A methionine sits among the isoleucines, valines and alanines that line a site between two strands of an Enterobacter fimbrial protein. That protein is our target, and the binder is a 79-residue miniprotein.

Target sequence, possibly a single domain: MGTISVPETCTINAGQIIQVNLGDVGAGRFGAKGQKPEGYTPVTTSAPVTCNDAAAQRNVKVSLAATPSAGLNTAIRTSNPDVGVVVTDVNDRVVQPNVGTLPLRLTSNGAGRNDGTVTMKAFPVSTTGRPPAHGNFSATAAITVTFD

Starting binder: GRIRGKGLEIILKEDIEEIVELLKKYKGSDDFRYNFDPDTGALIIYYGDKPVKKFKNIQEILEFLQKLRKKVEEKEKKQ

Predicted complex (target, then binder):
Amino acid sequence: MGTISVPETCTINAGQIIQVNLGDVGAGRFGAKGQKPEGYTPVTTSAPVTCNDAAAQRNVKVSLAATPSAGLNTAIRTSNPDVGVVVTDVNDRVVQPNVGTLPLRLTSNGAGRNDGTVTMKAFPVSTTGRPPAHGNFSATAAITVTFD
Amino acid sequence: GRIRGKGLEIILKEDIEEIVELLKKYKGSDDFRYNFDPDTGALIIYYGDKPVKKFKNIQEILEFLQKLRKKVEEKEKKQ
Repeated sequence: MGTISVPETCTINAGQIIQVNLGDVGAGRFGAKGQKPEGYTPVTTSAPVTCNDAAAQRNVKVSLAATPSAGLNTAIRTSNPDVGVVVTDVNDRVVQPNVGTLPLRLTSNGAGRNDGTVTMKAFPVSTTGRPPAHGNFSATAAITVTFD
Repeated sequence: GRIRGKGLEIILKEDIEEIVELLKKYKGSDDFRYNFDPDTGALIIYYGDKPVKKFKNIQEILEFLQKLRKKVEEKEKKQ
């Protein structure tokens, strides 16, 4: 045991699945490739984050890993090839799979812990620019804490 | 027609990494690795180059993590 430094440590969502239920959407509400469906409110989800002081000195962000949709790298691929899922931050900036990050702001709680919330929005899109084939769709992704 | 979204399931990469760390602890070996397929949510765990555990989706992964946490906790209490 040779280490005397405190490693950067963050915990997100206490080991639970983050479920983003995108609901039913009429196929006719889908428009141009990658466009949010007409009248659709992006689904917001949040996960709590707690970091130690060592991590709080770093630029802490959350990375998104997922398989991009064919022909639309801004969207996550789903089980329905006509449908992708776009993830954004709170400011509606697209988080491109495997490239983008979600910002994270931490506030000291005065006990050597720093709290924040990672928040993302999601909505389904057409990957083709045409109304998608009807039916179910589902997607998976992973998130992780990253340090600059 | 209707487009019905069960939606997006998201797993923390750190939960997958915890499985690997708990297996290292439980088996007393550092030779575990993994490959996670974000397209399907499938996970393969390797011991050296040999696949030793396969999961078809995120739910199976997290169920195993829960069981593994309990097994490691029980082993540590007996020792």

Every structure and outcome here is computed, and no affinity has been measured. The binder's first strand runs between the target's strands, hydrogen bonding to target I18 and V20 on one side and F137 through I143 on the other. Each variant changes the binder and is compared with the current lead, initially the starting design.

Problem: What does I3L + K6W do?

Solution: The modelled interface deteriorates. In the opening loop, L3 trades target H134 for V83, while W6, on the first strand, offers only the backbone bond lysine already made. Binder E9 also loses touch with target Q19. Either change could be responsible.

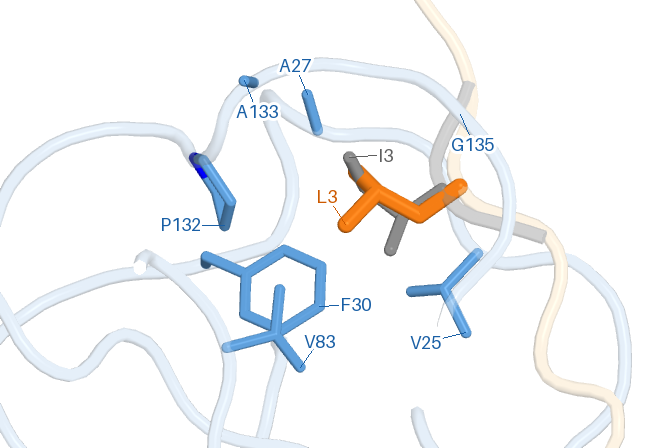
I3L near target A27, F30 and V83, with the old side chain gray, the new one orange and target residues blue. These views use one predicted model apiece and draw its polar contacts as dashes; some don't hold up in repeat predictions, and the text doesn't count them.

Problem: How does I10F + K13I + D39S fare?

Solution: It is a poorer predicted binder. F10 reaches target L64 but leaves A142, and nearby binder L8 loses target V20 and T140, perhaps displaced by the rigid ring. I13 gains target A142. In a binder loop, uncharged S39 gives up the salt bridge to target R77, another plausible cost.

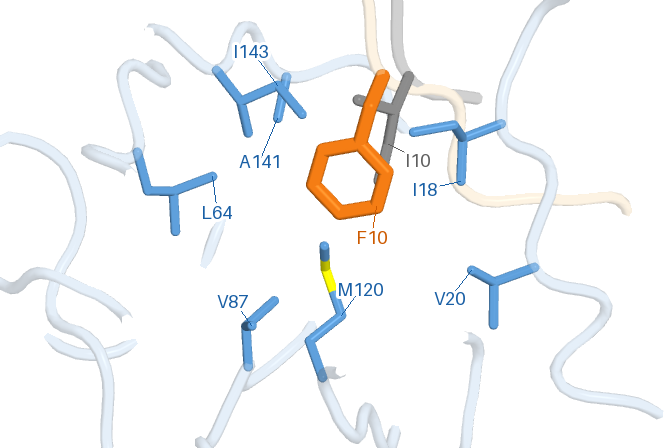
I10F among target I18, L64 and M120.

Problem: What comes of R4M + K6N + D39E + K56E?

Solution: Computed binding goes up, and this becomes the current lead. The longer E39 keeps the salt bridge and also lies against target R77, though a hydrogen bond to T67 goes. N6 adds a backbone hydrogen bond to target Q19. M4 preserves arginine's contacts, and E56 makes no lasting ones. The credit cannot be divided.

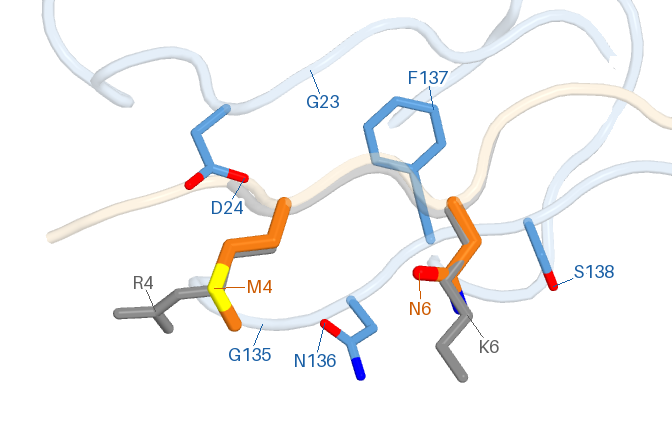
R4M and K6N near target D24, N136 and F137.

Problem: Does I10M + L62I make a difference?

Solution: The modelled interface improves, so both changes carry forward. M10 retains target I18, M120, A141 and I143, and its flexible chain may suit that hydrophobic pocket. On the second helix, I62 keeps target I17 but drops Q16. Binder E9 gains a hydrogen bond to target Q19 while binder E14 loses one to T144, so the contacts alone do not explain the gain.

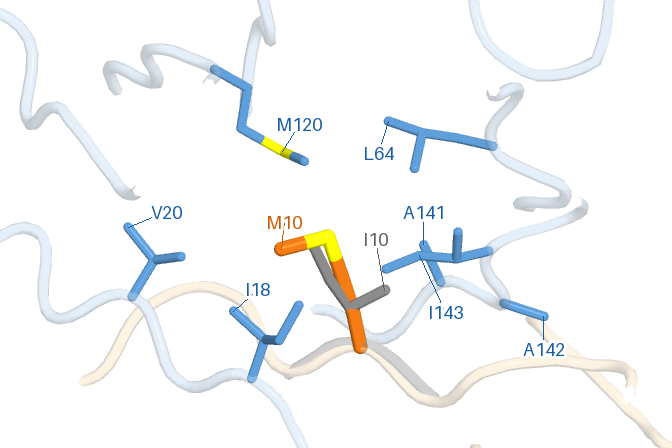
I10M among target I18, M120 and I143.

Problem: What happens with L8A + I62F?

Solution: Computed binding goes down sharply, and the binder can no longer be placed reliably. L8 lay against target I76, A139 and T140, where alanine would probably leave a cavity. Phenylalanine at 62 may also crowd target I17.

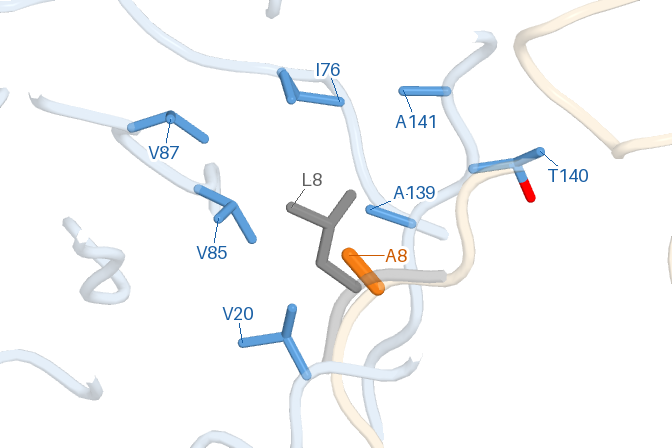
L8A near target V20, I76 and A139.

Problem: What about L8I + F36A + I58V?

Solution: The combination is predicted to be deleterious. I8 exchanges target I76 and T140 for V20 and V85. V58 still meets target I17 and T140, while A36, on the second strand, drops a faint contact with A142. Binder P38 and E39 fit less closely against target A66 and R77, so the smaller side chains may leave that loop less supported.

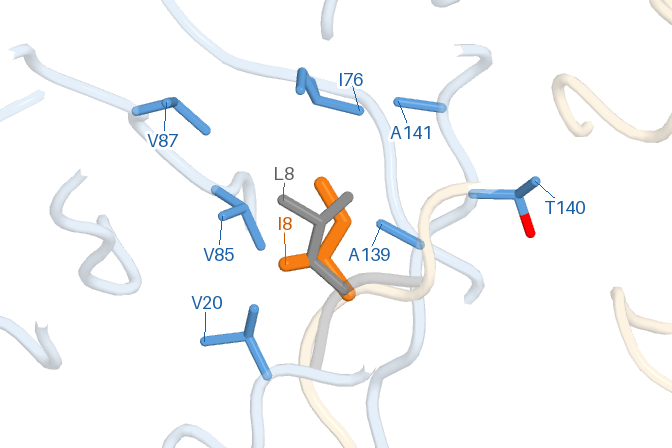
L8I near target V20, I76 and V85.

Problem: How does the interface respond to R2N + E9R?

Solution: The pair is predicted to be neutral, and the current lead stays. R9 rests against target Q19 instead of hydrogen bonding to it, and keeps its backbone bonds to A139 and A141. N2 makes a backbone bond to target G135. Charge at position 9 seems to matter little.

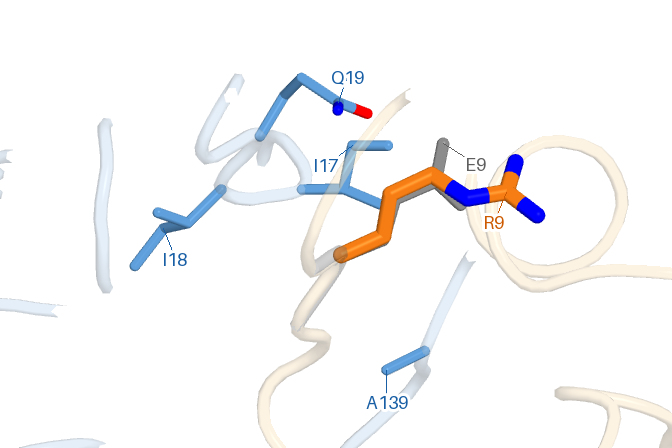
E9R beside target I17 and Q19.

Problem: And R2E + E9K + E14H + G41M?

Solution: This is a much poorer predicted binder. K9 behaves like the earlier arginine, which points suspicion elsewhere. E2 brings negative charge close to target D24, and H14, on the first helix, loses a hydrogen bond to the target C10 backbone. M41 presses against target T140, A141 and A142, where glycine may have provided necessary room.

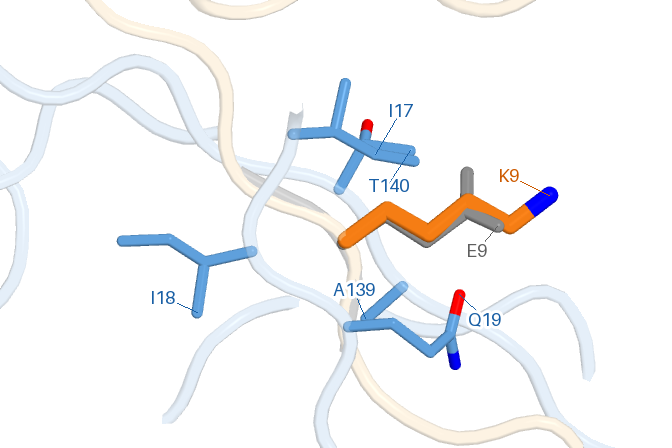
E9K beside target I17 and Q19.

Problem: What is the effect of I11K + F36H + G41V?

Solution: The modelled interface deteriorates badly, leaving no trustworthy bound structure. I11 paired with the target strand and covered A142, which binder F36 also grazed. Making both more polar could spoil that patch, and valine again adds bulk at 41, but these remain guesses.

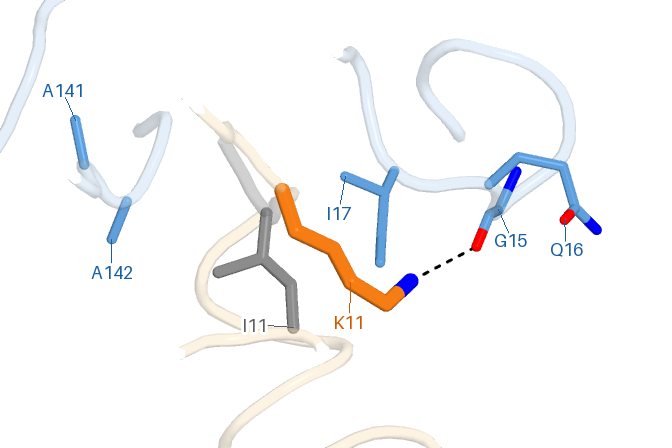
I11K near target A141 and A142.

Problem: Where does F36M + E39D + Q59F + I62W lead?

Solution: Computed binding goes down steeply. W62 gains a hydrogen bond to the target G15 backbone, but F59 only brushes I17, and M36 makes no stable contact. D39 keeps the salt bridge without nestling against target R77. Binder I11 and P38 lose target A142 and A66, suggesting that the binder's body has shifted.

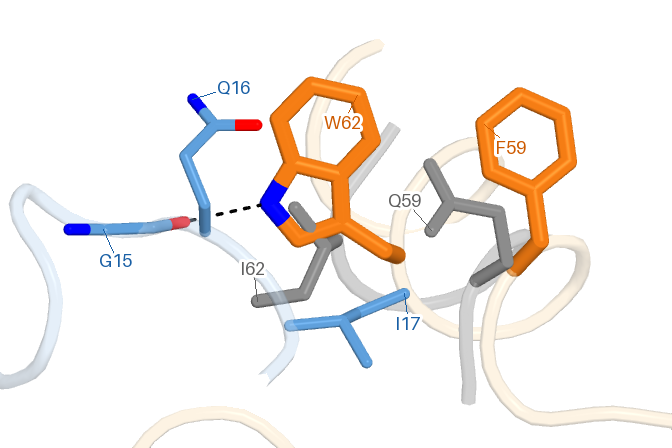
I62W and Q59F near target G15, Q16 and I17.

Problem: What does G5K + L12S + K67E bring?

Solution: It is a better predicted binder and becomes the current lead. Binder N6 now hydrogen bonds to target G23 and D24, perhaps because replacing the adjacent glycine reshapes the loop. K5 itself only skims the target, and E67 has no lasting contact. S12 keeps target I12 but loses I143, so a large hydrophobic residue appears dispensable there.

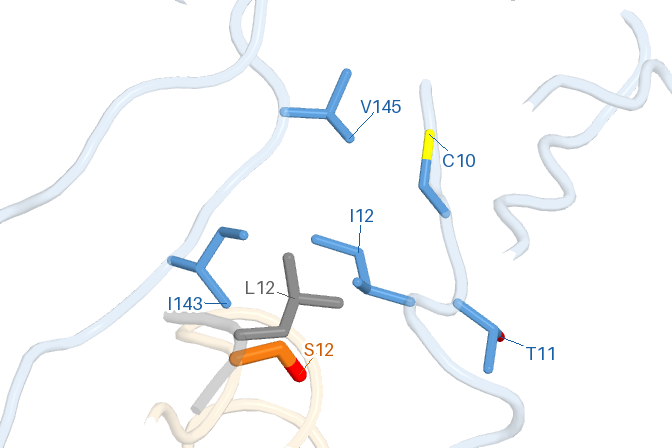
L12S near target I12 and I143.

Problem: How does L8I + K13E + T40K compare?

Solution: Computed binding holds level, so the current lead remains. I8 swaps target T140 for V20, and binder M10 shifts from target I18 and A141 toward L64. E13 keeps its backbone bond to target I143 and its contact with T144 despite the reversed charge. K40 has no regular target partner.

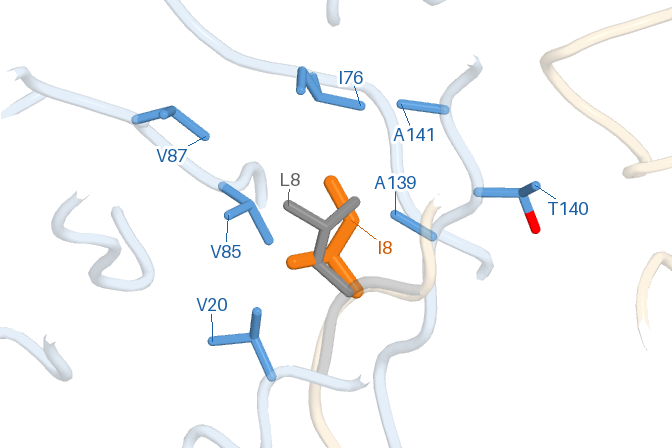
L8I among target V20, I76 and V85.

Problem: Does E9L + E17D + Y46F matter?

Solution: The modelled interface is essentially unchanged, and nothing carries forward. L9 loses the hydrogen bond to target Q19 but lies against both Q19 and I17, possibly an even trade. Binder positions 17 and 46 make no sustained contact before or after.

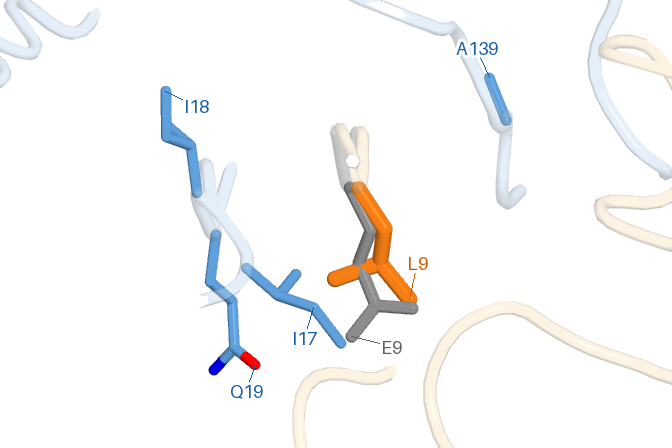
E9L beside target I17 and Q19.

Problem: What does L8I + K13E do by itself?

Solution: It is predicted to be neutral, leaving the current lead in place. I8 gains target V20 and loses V85 and T140, while E13 reproduces lysine's contacts. The pocket seems to accommodate either leucine or isoleucine.

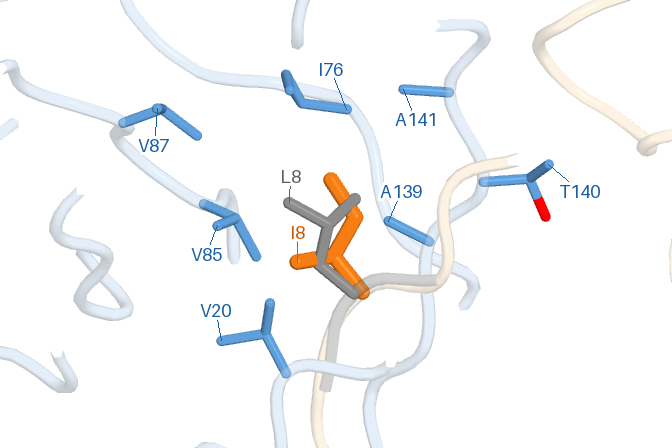
L8I near target V20, I76 and A139.

Problem: What follows from M10N + E39L?

Solution: The pair is predicted to be strongly deleterious, with no dependable binding position. Asparagine would put a polar amide in the greasy pocket around target I18, M120 and I143, and leucine cannot form a salt bridge with target R77. Either could explain the drop.

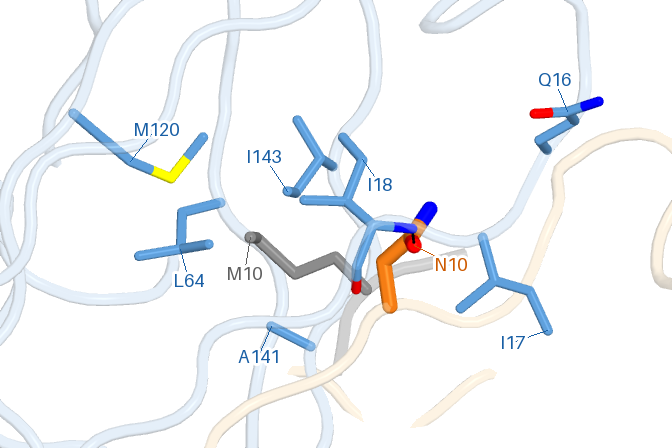
M10N among target I18, M120 and I143.

Problem: How does R2N + L8I turn out?

Solution: Computed binding stays about the same, and neither change is kept. Position 2 has no consistent target contact with either residue, and I8 again reaches target V20. This tolerance suggests that F36A or I58V caused the loss when they accompanied L8I, although that was on an earlier lead.

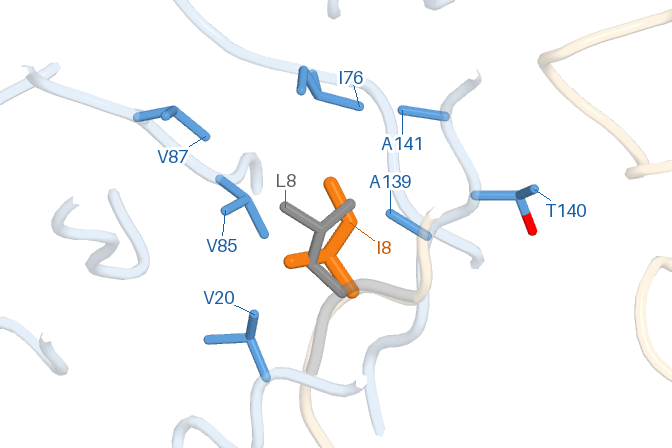
L8I beside target V20, I76 and A139.

The best design carries R4M + G5K + K6N + I10M + L12S + D39E + K56E + L62I + K67E. It is a far better predicted binder than the start, with a confidently modelled interface.

Final binder: GRIMKNGLEMISKEDIEEIVELLKKYKGSDDFRYNFDPETGALIIYYGDKPVKKFENIQEIIEFLQELRKKVEEKEKKQ

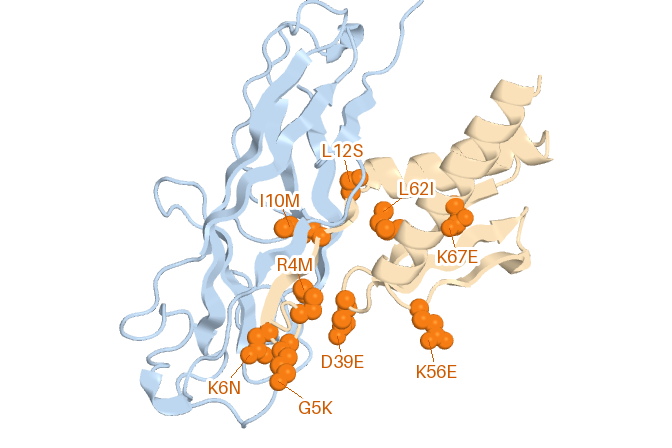
The final complex, with the target pale blue, the binder pale orange and side chains that differ from the start as orange spheres.

For this target, the predictions favor a binder whose positions 6 through 13 pair backbone to backbone with the target's strands. Two hydrophobic side chains anchor that stretch: leucine or isoleucine at 8, facing target I76 and A139, and methionine at 10, facing I18, M120 and I143. Positions 9 and 13 tolerate either charge, and 12 can be small and polar. Around the strand, the favored design has N6 hydrogen bonding to target G23 and D24, E14 to T144, and E39 paired with R77. Binder F36 covers target A142, and I58 and I62 meet target I17.

Since changes came in groups, the cautions are inferences. The predictions argue against alanine at 8, asparagine or phenylalanine at 10, lysine at 11, and an acid at 2 near target D24. They also disfavor losing the acid at 39, replacing F36 or G41, or putting an aromatic ring at 62.